Scientist: The target is the ascorbate-specific PTS system EIIA component from Bifidobacteriaceae: MADFKAFLPDSSFALDVSVEDWKDAIKQAGDRLVASGFTTDAYTDQMIETVEKMGPYIVIAPGLALAHSRPSDAVLGTGLSWVRLKTPVNFGNKANDPVSLVIGLAGRDEQEHLQVMSAIAGSLTNKEKTAKLAEAQTSEAIRAILEG

The starting nanobody, numbered sequentially along its chain, is: EVQLVESGGGLVQPGGSLRLSCAASGFFSLFDVLYWVRQAPGKGLEWVATIPIINGQRYYVDSVKGRFTISRDNAKKSLYLQMNSLRAEDTAVYYCARGSFLDIEEIIENPRPDYRGQGTLVTVSS

Structure prediction before any mutation:
Amino acid sequence: MADFKAFLPDSSFALDVSVEDWKDAIKQAGDRLVASGFTTDAYTDQMIETVEKMGPYIVIAPGLALAHSRPSDAVLGTGLSWVRLKTPVNFGNKANDPVSLVIGLAGRDEQEHLQVMSAIAGSLTNKEKTAKLAEAQTSEAIRAILEG
Amino acid sequence: EVQLVESGGGLVQPGGSLRLSCAASGFFSLFDVLYWVRQAPGKGLEWVATIPIINGQRYYVDSVKGRFTISRDNAKKSLYLQMNSLRAEDTAVYYCARGSFLDIEEIIENPRPDYRGQGTLVTVSS
């Protein structure tokens, strides 16, 4: 298991934030990627544009969006952001809306994307862990659940 | 390693139906997608349909919507493409493939599947 602090540092978290809509939700996820040094603001624009073009395919499970876009010059490093919304928002995905958790993903290529996602995939599909993740109050608590 | 083997192609009249199968072996992660591409004579690869492992939501190129159905059977480790109301323009070699959910945009716009096999030929002709 990779060191979670390396790809999910404290700067990547925004817990219990309020947003007006799905664009604001993605902007929060993008801002946390920028804060951690993984991307520039241009990547946030890419992510929003992709959802506008392709629709809300990034809403991959009930309440969960995986914000990402194609690798580009706007990606500076590999990592995640973790945005828990105080009030869920709709992305337009009939099956999975509303969204309360937006995970941002930055990677310089497909292999880096898969490496980071493999590290958290088991936790995102575990009902006990997802319940604990929804209640966790700190970045340290969230990382501990993902690691355990 | 993942191995994908296509079958079920053949000669069919316009308006007819075929069901393609794809035997899959090996390990699939939650963030894999399974998909079909096709290559008509003299043309490049065209994405046809995708089904992500994580949620089973189905996506189709516009030209096949309402006629084709992608599905999978986890117990049999199989991917299917049910093709109804076939047209001459559906004539192609069909390939099943695995990709990443994180690359769906690229898969749809410029498919470059990482697969081994010969595909299965579908010919729609009177």

Colleague: All structures and binding effects here are computed rather than measured, and may be mistaken.

Scientist: What does S29F do in the binder's CDR1?

Colleague: S29 has no steady contact with the target. The candidate comes out ahead in the prediction and becomes the parent sequence. F29 has no steady partner either, so its contacts don't explain the gain, though binder N55 now packs against target I60, and binder Y59 against target Y57.

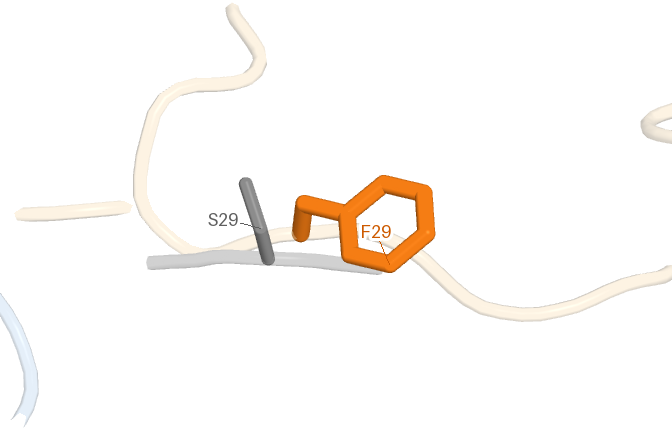
S29F, with no target residue near enough to draw; close-ups show old side chains in gray, new ones in orange and target residues in blue. The close-ups each come from a single predicted structure, whose polar contacts are dashed; a bond that most other predictions lack is treated as absent in the text.

Scientist: And P52L, in CDR2?

Colleague: P52 also lacks a lasting contact. Predicted binding is stronger, and the substitution is kept. L52 rests against target Y57, as does binder Q57, which loses its hydrogen bond to target N93. Binder N55 shifts its hydrogen bonding from the backbone of target I60 to that of Y57 and V59. Leucine probably gives the tyrosine ring a nonpolar partner with more reach than proline.

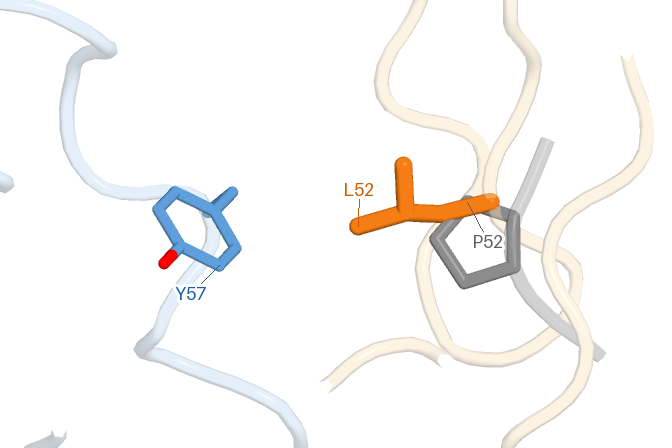
P52L beside target Y57.

Scientist: What about L52W at the same position?

Colleague: That replaces the leucine lying against target Y57. It comes out far behind in the prediction. Tryptophan still touches Y57, but binder N55 loses its backbone bonds and binder Q57 its packing. The bulky ring may displace the surrounding loop.

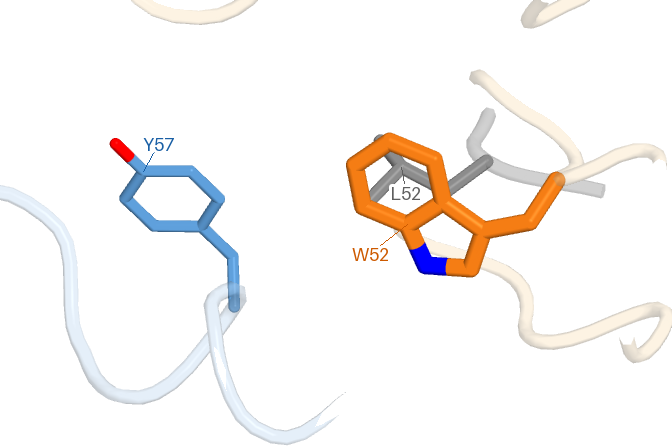
L52W beside target Y57.

Scientist: Suppose L52D is paired with L102N in CDR3?

Colleague: L52 touches target Y57, while L102 sits among target H68, L105, H113 and M117. Predicted binding is much weaker. The binder takes a different pose, with D52 lacking a steady partner and N102 just grazing target T125. Polar groups probably suit these packing sites poorly, though neither substitution can be blamed alone.

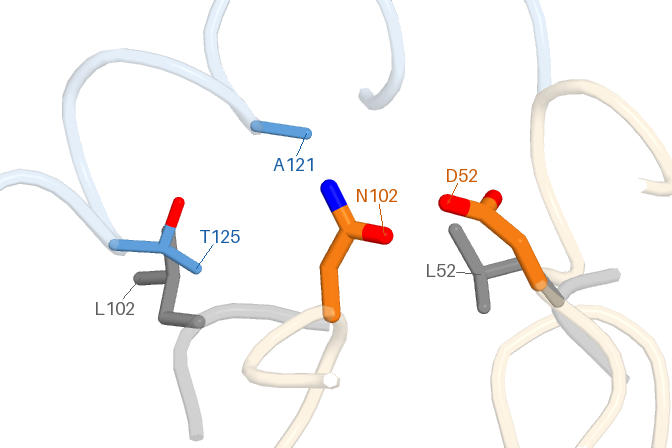
L52D and L102N near target A121 and T125, with the old binder laid onto the new pose.

Scientist: How does E105R fare in CDR3?

Colleague: E105 forms salt bridges with target K53 and R70, hydrogen-bonds to T50 and touches M54. The candidate falls behind in the prediction. Arginine keeps the T50 and M54 contacts and pairs with target E49, but gives up the original bridges. Its positive charge now lies near K53, which likely repels it.

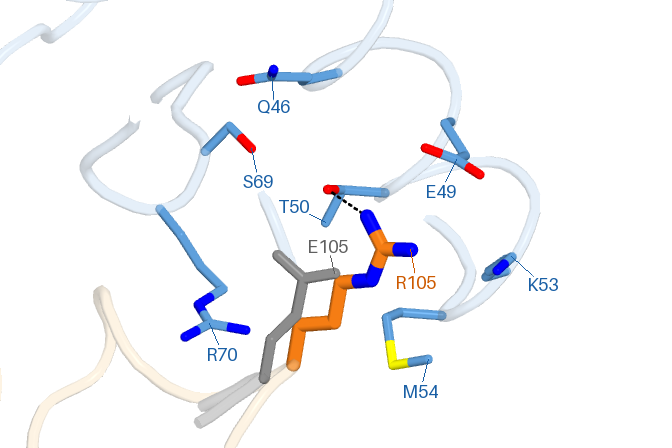
E105R among target E49, T50, K53, M54 and R70.

Scientist: What happens with F101I in that loop?

Colleague: F101 nestles against target Y57, I60, L66, H68 and M117. Predicted binding is far weaker. Isoleucine retains only Y57, suggesting that a shorter, branched side chain cannot span this largely nonpolar pocket.

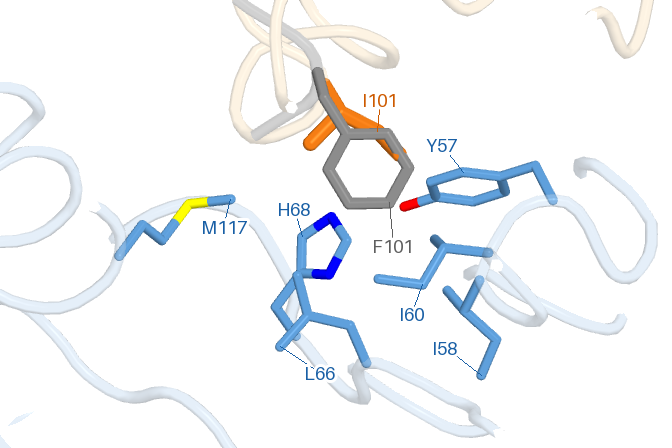
F101I with target Y57, I60, L66, H68 and M117.

Scientist: And N55S in CDR2 with I108V in CDR3?

Colleague: N55 bonds to the backbone of target Y57 and V59, and I108 touches target M54. The prediction is about level, so the parent sequence stays. S55 lies against target I60, V108 still reaches M54, and binder Q57 regains its bond to target N93. The asparagine's bonds seem replaceable, perhaps because other contacts compensate.

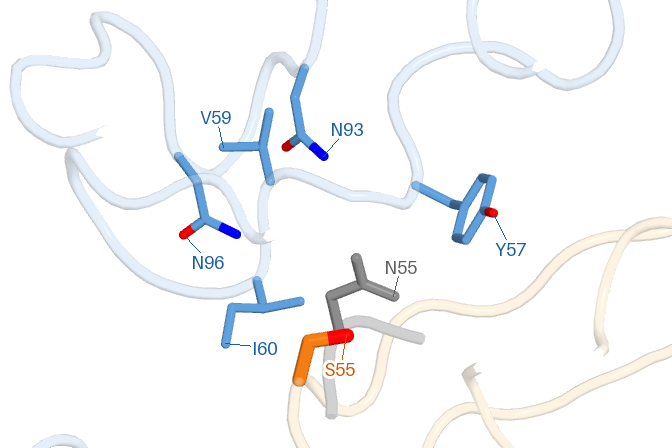
N55S near target Y57, V59, I60, N93 and N96.

Scientist: What does I54L do in CDR2?

Colleague: I54 leans on target I60. This candidate lands far behind in the prediction. Leucine still touches I60, but binder N55 and Y59 lose hydrogen bonds to the backbone of target Y57 and M54, respectively. Moving the side chain's branch point may unsettle how the loop sits.

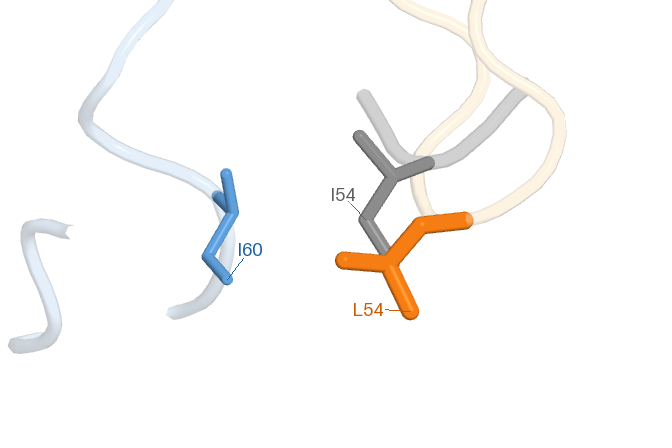
I54L beside target I60.

Scientist: How about F101Y?

Colleague: That is again the ring contacting target Y57, I60, L66, H68 and M117. Predicted binding is weaker. Tyrosine keeps all but M117, and its added hydroxyl may be hard to accommodate in such nonpolar surroundings.

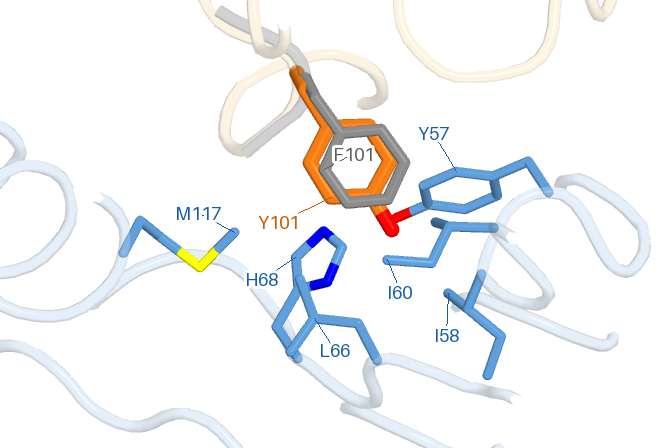
F101Y with target Y57, I60, L66, H68 and M117.

Scientist: What if I54L comes with D103N in CDR3?

Colleague: I54 touches target I60, and D103 lies against target E110, another negative charge. The pair comes out behind in the prediction. L54 stays on I60, while N103 only brushes E110. The setback is smaller than with I54L alone, so removing the charge repulsion may help, but D103N is never seen by itself.

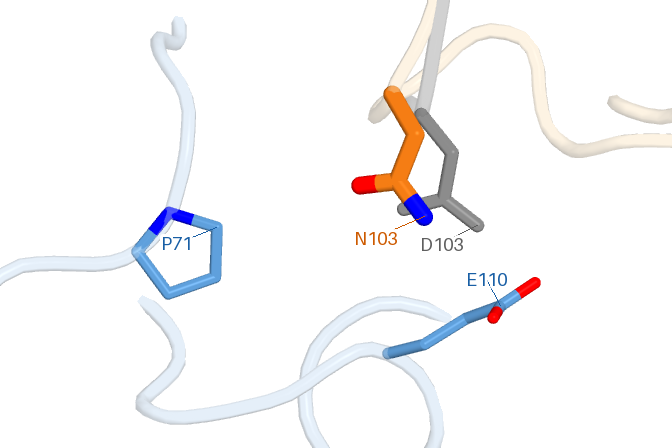
D103N near target P71 and E110.

Scientist: And N55M?

Colleague: In the parent sequence, N55 hydrogen-bonds to the backbone of target Y57 and V59. Predicted binding is much weaker. Methionine's side chain cannot donate such bonds and instead meets target I60, A61, L124 and T125. Binder L52 leaves target Y57, and binder I54 leaves target I60. Since the candidate with serine holds level, bulk that shifts the loop is a likelier cause than the lost bonds alone.

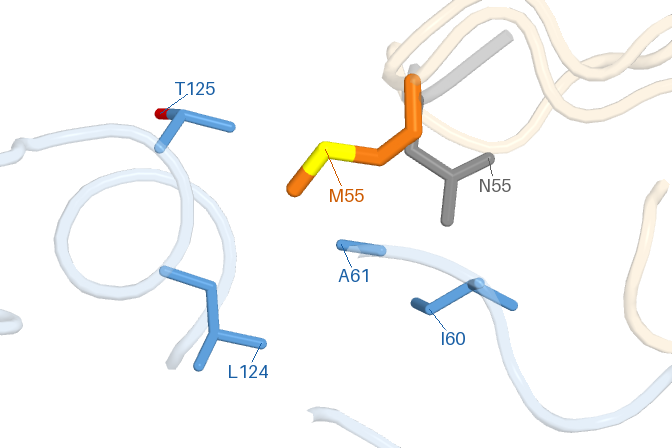
N55M near target I60, A61, L124 and T125, with the old binder laid onto the new pose.

Scientist: What comes of F101T with L102I?

Colleague: F101 occupies the pocket around target Y57 and I60, and L102 touches target H68, L105, H113 and M117. The prediction puts this candidate behind. T101 hydrogen-bonds to H68, while I102 contacts target R70, H113, L114 and M117. The new bond probably cannot repay the lost packing, though the substitutions' effects aren't separable.

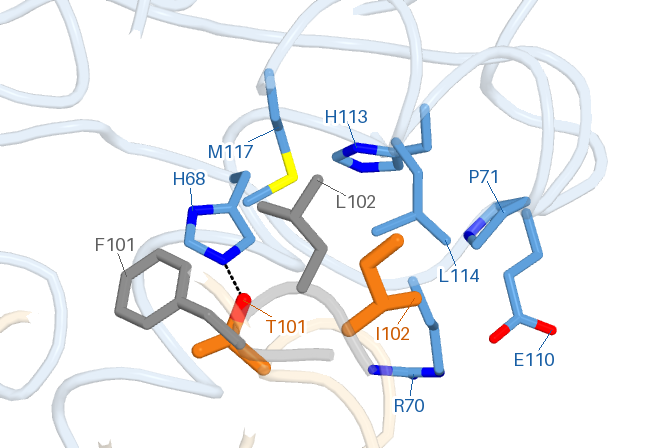
F101T and L102I with target H68, R70, H113, L114 and M117.

Scientist: And L30N in CDR1 with I104R in CDR3?

Colleague: L30 only skims target T125, whereas I104 lies against target M54 and Y57. Predicted binding is far weaker. No reliable arrangement of the complex emerges, so new contacts can't be described. Putting a charge on that nonpolar patch could be costly, but L30N may also contribute.

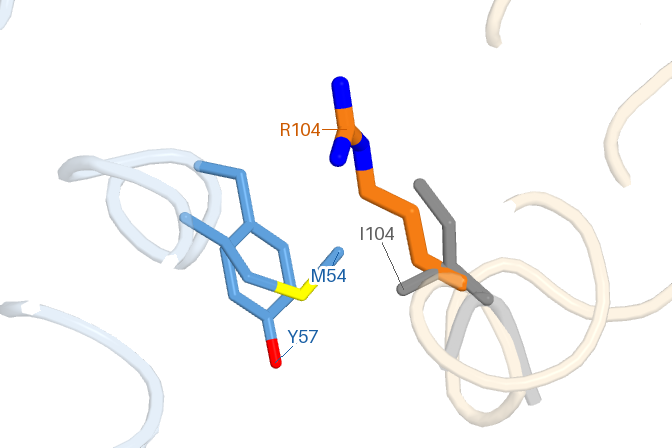
I104R with target M54 and Y57.

Scientist: What about I54V with L102F?

Colleague: I54 rests on target I60, and L102 on target H68, L105, H113 and M117. The candidate comes out ahead in the prediction, and both substitutions enter the parent sequence. Valine keeps the I60 contact and branches near the backbone, as isoleucine does. F102 keeps leucine's partners and adds target L66 and L114. Fuller packing is a plausible reason, although neither substitution is isolated.

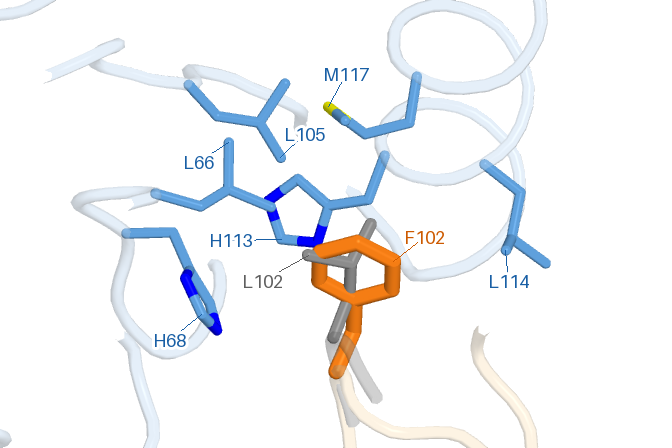
L102F among target L66, H68, L105, H113, L114 and M117.

Scientist: How does F101M do on that background?

Colleague: F101 now touches target Y57, I60 and H68. Predicted binding is essentially unchanged, and phenylalanine stays. Methionine holds Y57 and I60 but not H68. A long, flexible, nonpolar side chain can apparently stand in for the ring, at least beside binder F102.

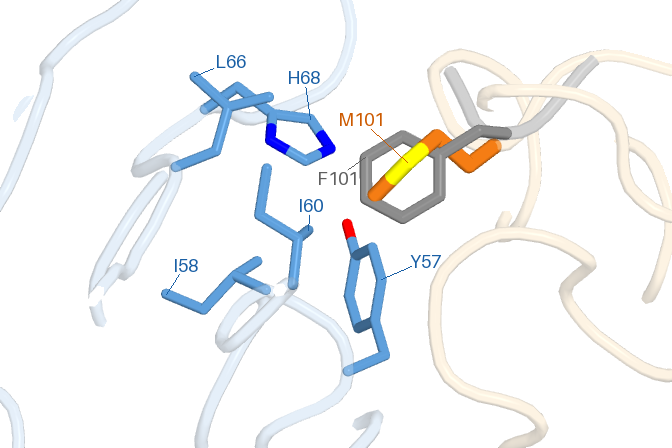
F101M with target Y57, I58, I60, L66 and H68.

Scientist: Which design is best overall?

Colleague: The one carrying S29F, P52L, I54V and L102F, which has a confidently modelled interface and comes out far ahead of the start in the prediction: EVQLVESGGGLVQPGGSLRLSCAASGFFFLFDVLYWVRQAPGKGLEWVATILIVNGQRYYVDSVKGRFTISRDNAKKSLYLQMNSLRAEDTAVYYCARGSFFDIEEIIENPRPDYRGQGTLVTVSS

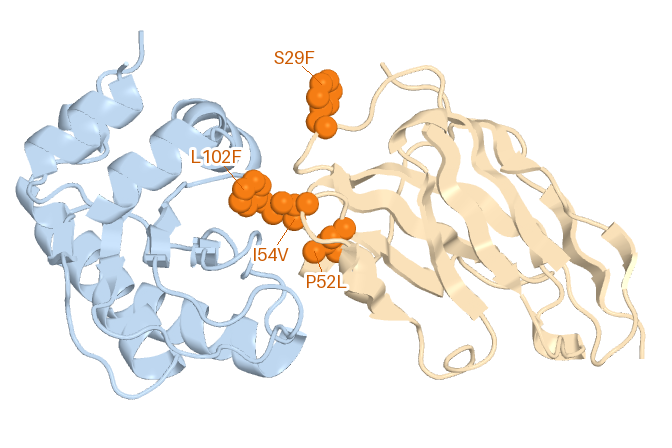
The whole final complex, with the target pale blue, the binder pale orange and side chains that differ from the start as orange spheres.

Scientist: So what does this target want from a binder?

Colleague: The predictions favor nonpolar side chains of particular shapes. In the binder's CDR3, that means phenylalanine at 102 against target L66, H68, L114 and M117, with phenylalanine or methionine beside it at 101. In CDR2, it means leucine at 52 against target Y57, isoleucine or valine at 54 against target I60, and a small polar residue at 55. Phenylalanine at 29 is also favored, for no clear reason.

Around that core, the best model keeps binder I104 on target M54 and Y57, and binder glutamates 105, 106 and 109 facing the positive patch of target K53 and R70. The predictions argue against arginine at 105, tryptophan at 52, leucine at 54, methionine at 55, and isoleucine or tyrosine at 101. Paired substitutions suggest, less certainly, avoiding polar or charged side chains at 52, 101, 102 and 104.